Client: The target is a helix-turn-helix transcriptional regulator from Priestia megaterium, with this sequence: MSSNRKFDHTLIPHIRRARNLNQEEFAAKCGLSRSTLARIETGDIELSDLYYSKINDGLRRIRFSTDFELEAIKKMQTYRQRLGYSK

The starting design is an 85-residue minibinder: SKLKKLKKLLKKIKKFYKKLFKKKKLSPEEVAKKLKEQIAKEAGGDFSEEEQEFLMLYFFFSGLRGEPNVDLDEAVKEFQQIFGQ

Modelled complex:
Amino acid sequence: MSSNRKFDHTLIPHIRRARNLNQEEFAAKCGLSRSTLARIETGDIELSDLYYSKINDGLRRIRFSTDFELEAIKKMQTYRQRLGYSK
Amino acid sequence: SKLKKLKKLLKKIKKFYKKLFKKKKLSPEEVAKKLKEQIAKEAGGDFSEEEQEFLMLYFFFSGLRGEPNVDLDEAVKEFQQIFGQ
Repeated sequence: MSSNRKFDHTLIPHIRRARNLNQEEFAAKCGLSRSTLARIETGDIELSDLYYSKINDGLRRIRFSTDFELEAIKKMQTYRQRLGYSK
Repeated sequence: SKLKKLKKLLKKIKKFYKKLFKKKKLSPEEVAKKLKEQIAKEAGGDFSEEEQEFLMLYFFFSGLRGEPNVDLDEAVKEFQQIFGQ
């Protein structure tokens, strides 16, 4: 069930950028084409259970900690949203 | 002033972080813990918990990207935009 997910499509660009990976590089880690990853990130393609699983495979391959690093990304977003909505 | 204190703090954190980054491969959790401890030590009572957390995250993500030589002028700009000073 998608309700148990740790992230939605909007966090994916932030996750890959935390490791200095562009869409092509991260898509390769996930077993996805760059264009498919790009469409998932924008929400043009639904983040299906299959795609979610493939992205988690990619996160494992780059040794990304979904518990620690994801929470760090969310906290930094909280601080930076003070900028985004004011501007 | 708080701006002078911020610049002084950032210089100390940057020096510490460059040494930390050159050492053995540490886990992201270990890096964050060491940054948090050092920032708390150097900040004294001059910076709130939120300000210290932001600075820790700023250096932490720079290191994750492989860029431990943090641009202090950009760090100051973003700190001031977020916290109003």

Where do they meet?

Consultant: Mainly along the target's helical stretch from F68 to R80, and beside its A18 to N20. The binder's third helix runs along this surface, flanked by its second and fourth. All structures and outcomes here are computed, and none is measured.

Client: The first step is L57E, in the binder's third helix. What happens?

Consultant: Predicted affinity falls steeply. L57 lies against target A72, K75, M76 and Y79. With glutamate the binder docks differently, putting this residue by target H14 and R80. The largely nonpolar patch probably cannot accommodate a charge.

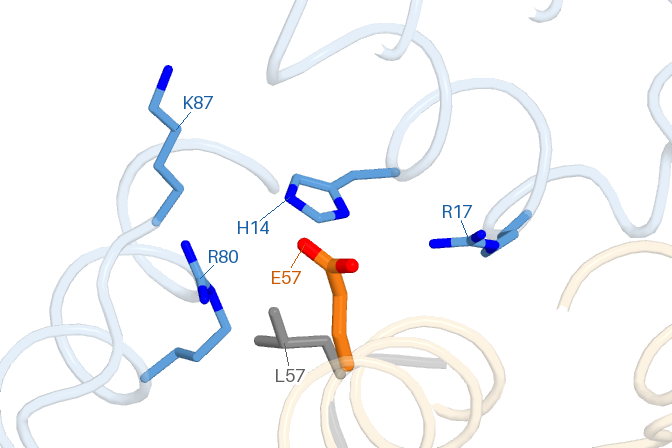
L57E near target H14, R17, R80 and K87, with the old binder overlaid on the new pose, the old side chain gray, the new orange and target residues blue. The close-ups each come from a single predicted structure, whose polar contacts are dashed; some don't hold up in repeat predictions, and the text doesn't count them.

Client: What about E50A with L57Y, in the same helix?

Consultant: That is a far poorer predicted binder. Alanine gives up E50's salt bridge to target R82 and makes a backbone hydrogen bond to target Y79. Tyrosine reaches target A72 and K75 but misses M76 and Y79. Either loss could be responsible.

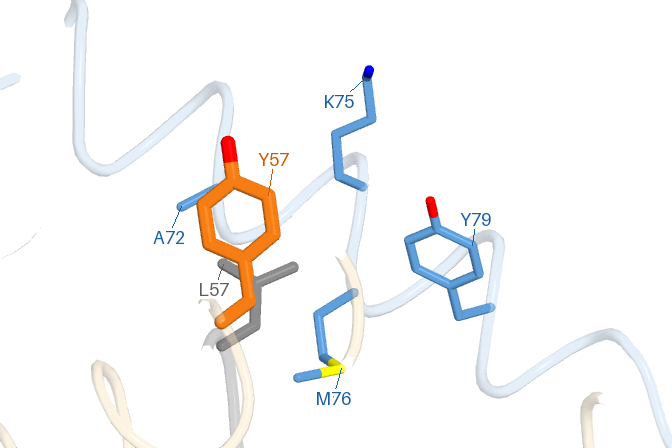
L57Y with target A72, K75, M76 and Y79.

Client: And E29Q in the second helix, with E78P in the fourth?

Consultant: The pair underperforms badly in silico. E29 rests on target F68 and E78 pairs with target R80, whereas the variant cannot be placed reliably. Proline removes that charge and may disrupt its helix, though the changes aren't separated.

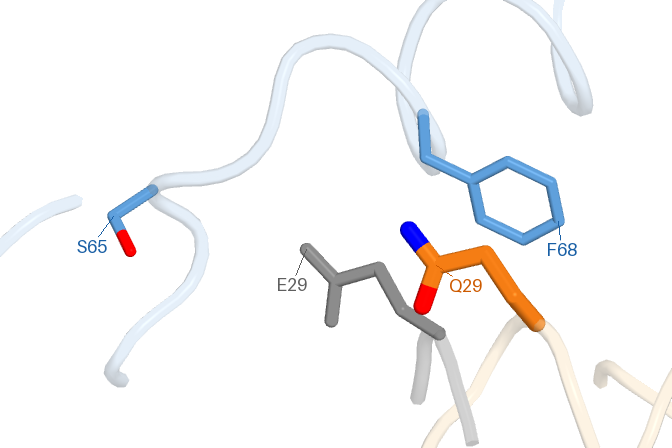
E29Q with target S65 and F68.

Client: Next is A32F with F83Y, again in the second and fourth helices.

Consultant: The modelled interface deteriorates sharply, leaving no trustworthy docking. Beforehand, A32 meets target F68 and F83 meets target Y79. The added ring or hydroxyl may crowd those contacts.

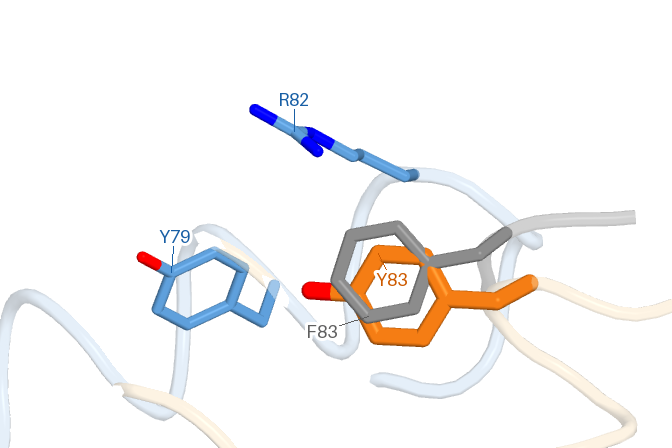
F83Y with target Y79 and R82.

Client: How does Y58L fare, in the third helix?

Consultant: Predicted affinity is essentially unchanged, so the start remains the running best. Tyrosine only grazes target M76 and R80, while leucine settles against M76. The ring seems dispensable.

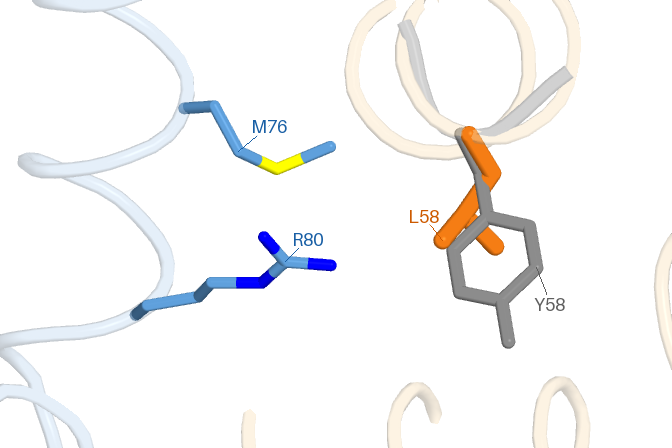
Y58L with target M76 and R80.

Client: And Y58L together with nearby F60M?

Consultant: This is a better predicted binder and becomes the running best, carrying both changes forward. L58 only brushes target M76 and R80 here, and methionine takes over F60's contact with target F68. Since Y58L alone is neutral, F60M probably helps, by itself or in combination. A flexible chain may fit that ring more comfortably.

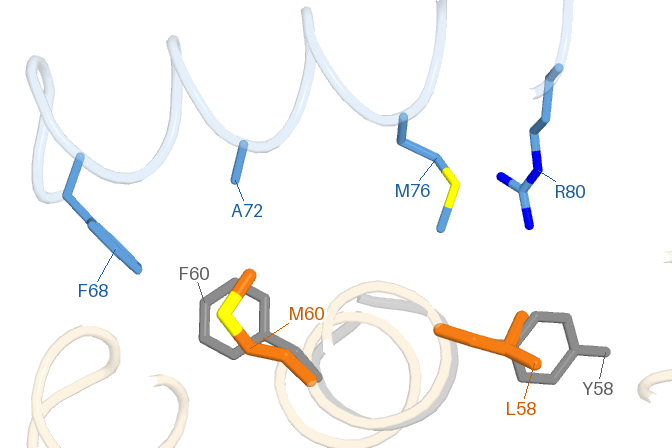
F60M and Y58L with target F68, A72, M76 and R80.

Client: What does R65E do, further along that helix?

Consultant: It is predicted to bind more weakly than the running best. Arginine touches target A18. Glutamate instead forms a salt bridge with target R19, but the binder's F61 loses target M76. The new charge pair apparently doesn't repay the lost packing.

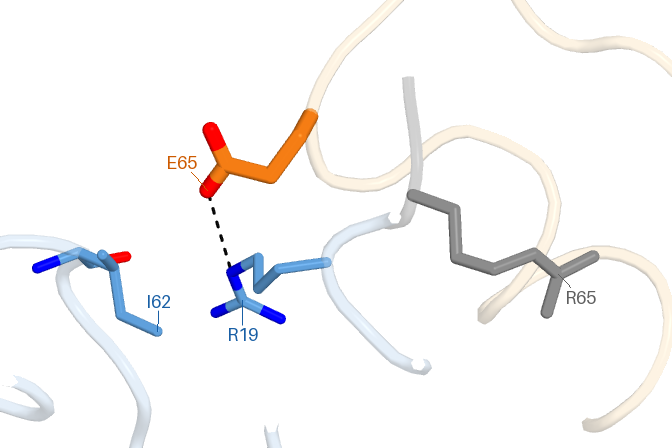
R65E with target R19 and I62, the old binder overlaid on the new pose.

Client: Now L57I, with I82Y in the fourth helix?

Consultant: Predicted affinity drops a long way, and the binder's placement becomes uncertain. In the running best, L57 fills the patch from target A72 to Y79, and I82 also touches that tyrosine. Isoleucine branches nearer the backbone and tyrosine is bulkier, so either could spoil the fit.

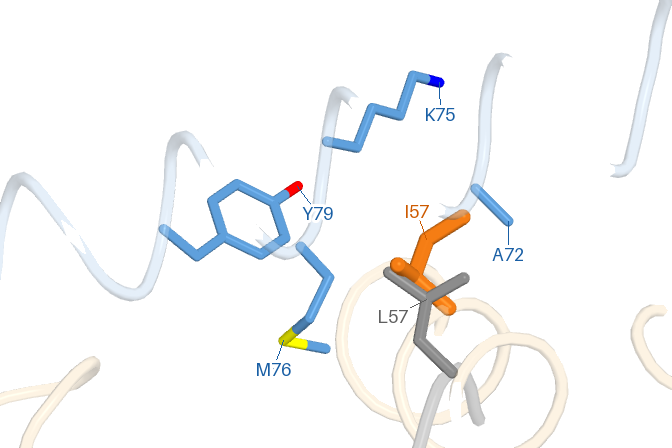
L57I with target A72, K75, M76 and Y79.

Client: What about A32D alone?

Consultant: It underperforms in silico. Alanine sits against target F68, whereas aspartate holds no lasting contact. A carboxylate is probably a poor neighbour for that nonpolar ring.

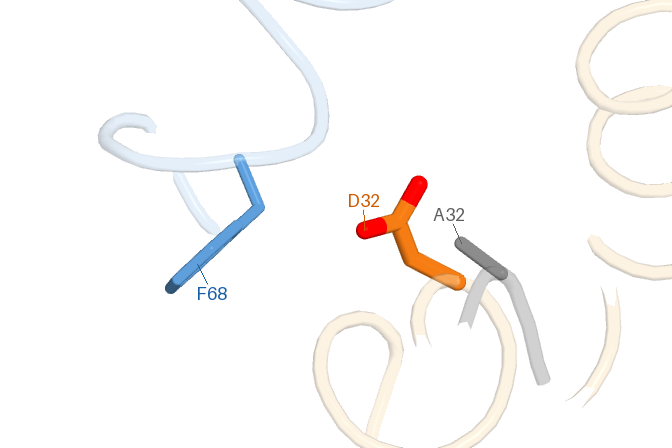
A32D with target F68.

Client: And E53K with E78R, in the third and fourth helices?

Consultant: The variant is predicted to bind far more weakly, with no dependable pose. E53 forms a salt bridge with target K75 and a hydrogen bond to target Y79, while E78 pairs with target R80. Both reversals plausibly turn attraction into repulsion, though their shares are unknown.

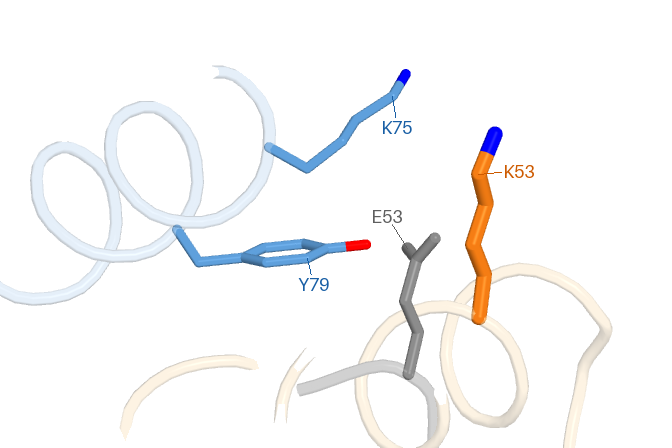
E53K with target K75 and Y79.

Client: Next come L20I in the first helix and S62A in the third.

Consultant: Together they outperform the running best in silico, and both are kept. Neither position has a persistent target contact before or after, so contacts don't explain it. Alanine favors helices more than serine does, but neither change is isolated.

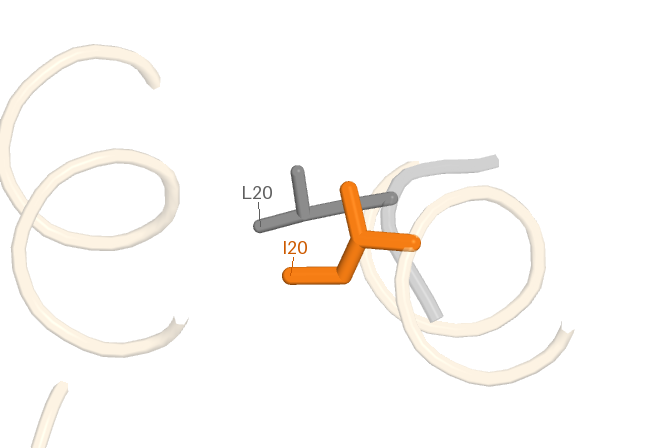
L20I, with no target residue close enough to draw.

Client: What of K25R, in a binder loop, with E29D?

Consultant: The modelled interface deteriorates greatly. K25 sits near the like-charged target R63, and arginine makes no consistent contact. Aspartate still touches target F68 but loses E29's hydrogen bond to target S65. Its shorter reach may matter, although K25R could contribute.

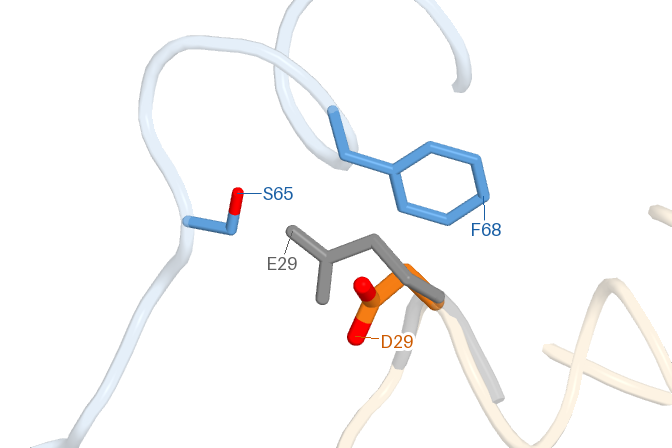
E29D with target S65 and F68.

Client: How about L64W, late in the third helix, with F83W?

Consultant: That makes a much poorer predicted binder. L64 skims target A18, R19 and E69, while tryptophan lies against target F68, E69 and A72. W83 keeps the contact with target Y79, but the binder's I82 loses target R80. The large rings may displace neighbouring packing.

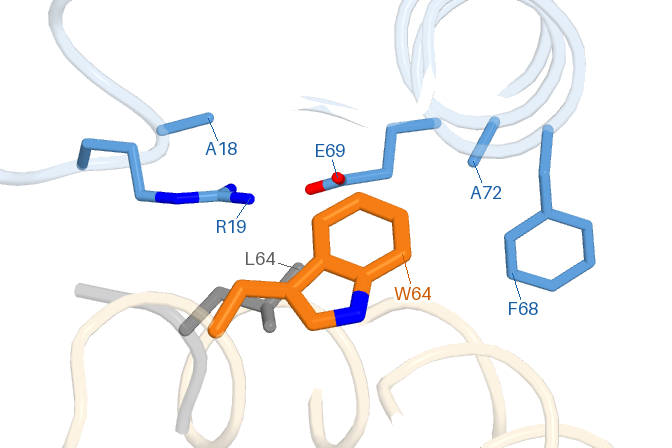
L64W with target A18, R19, F68, E69 and A72.

Client: And L64Y by itself?

Consultant: Predicted affinity falls. Tyrosine turns leucine's glancing contact with target R19 into a fuller one, and the binder's R65 gains target R17. However, the binder's F61 loses target M76, as it does with R65E. That suggests central packing matters more than gains at this edge.

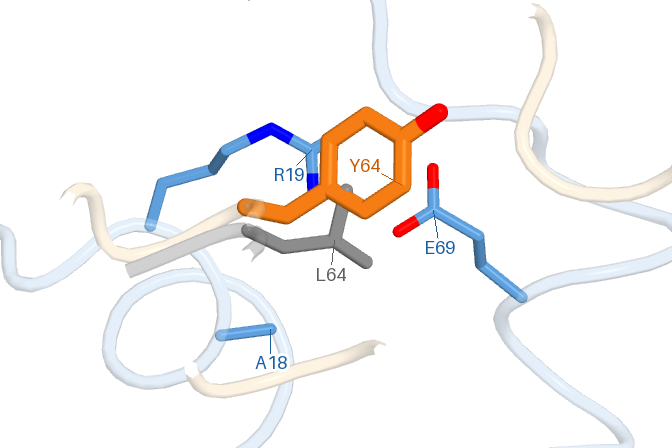
L64Y with target A18, R19 and E69.

Client: What happens with G63Y, next door?

Consultant: It is predicted to bind more tightly and becomes the running best. Neither glycine nor tyrosine reliably touches the target, so contacts offer no explanation. Replacing a flexible glycine may steady the helix that carries much of the interface.

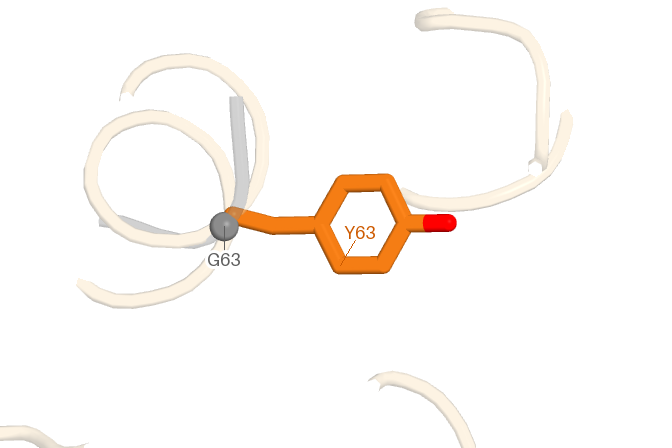
G63Y, with no target residue near enough to draw.

Client: And E50L with L64E?

Consultant: This pair underperforms heavily in silico, and its docking is unresolved. In the running best, E50 pairs with target R82 and L64 leans on target R19. Leucine cannot make that salt bridge, and glutamate replaces a nonpolar contact with a charge. Either might be costly.

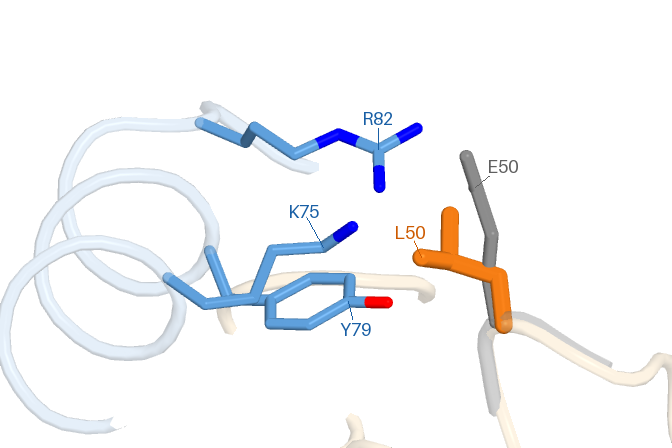
E50L with target K75, Y79 and R82, the variant overlaid on the earlier design's pose.

Client: What about E50V with F61L, also in the third helix?

Consultant: Predicted affinity falls sharply. Valine still touches target Y79 but loses the backbone hydrogen bond to it and the salt bridge to target R82. F61 spans target A72, I73 and M76, while leucine reaches only M76. Elsewhere, the binder's L64 gains target E69, but its R65 loses target N20 and its I82 loses target R80. Both changes shed contacts, so neither takes sole blame.

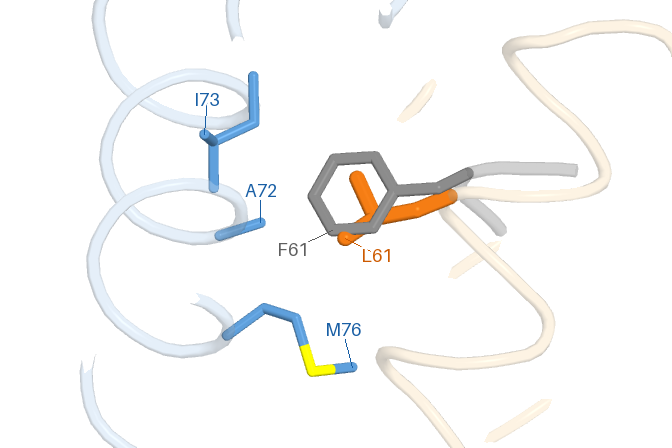
F61L with target A72, I73 and M76.

Client: Which design is best overall?

Consultant: The one carrying L20I, Y58L, F60M, S62A and G63Y. It is a far better predicted binder than the start, with a confidently modelled interface: SKLKKLKKLLKKIKKFYKKIFKKKKLSPEEVAKKLKEQIAKEAGGDFSEEEQEFLMLLFMFAYLRGEPNVDLDEAVKEFQQIFGQ

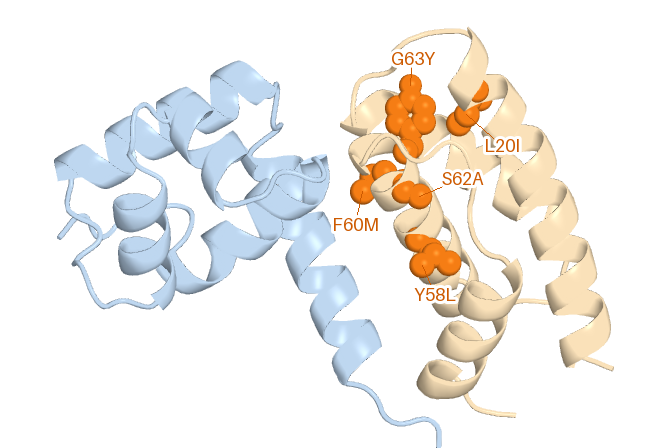
The final complex, with the target pale blue, the binder pale orange and side chains that differ from the start as orange spheres.

Client: So what does this target want from a binder?

Consultant: The predictions favor a nonpolar centre, with the binder's F54, L57, L58 and F61 covering the surface around target M76. Target F68 suits the binder's P28, a small A32 and a flexible M60, while the binder's I82 and F83 flank target Y79.

Around that centre they favor glutamates: the binder's E50, E53 and E78 facing target R82, K75 and R80, and its E29 reaching target S65. These are only changed in pairs, so their individual worth is uncertain. The binder's L64 and R65 suit the edge by target A18 to N20, and helix-friendly residues at binder positions 62 and 63 may help indirectly.

The predictions argue against acids at binder positions 32, 57 and 65, large aromatics at 64, reversing the rim's charges, and new edge contacts that cost the binder's F61 its hold on target M76.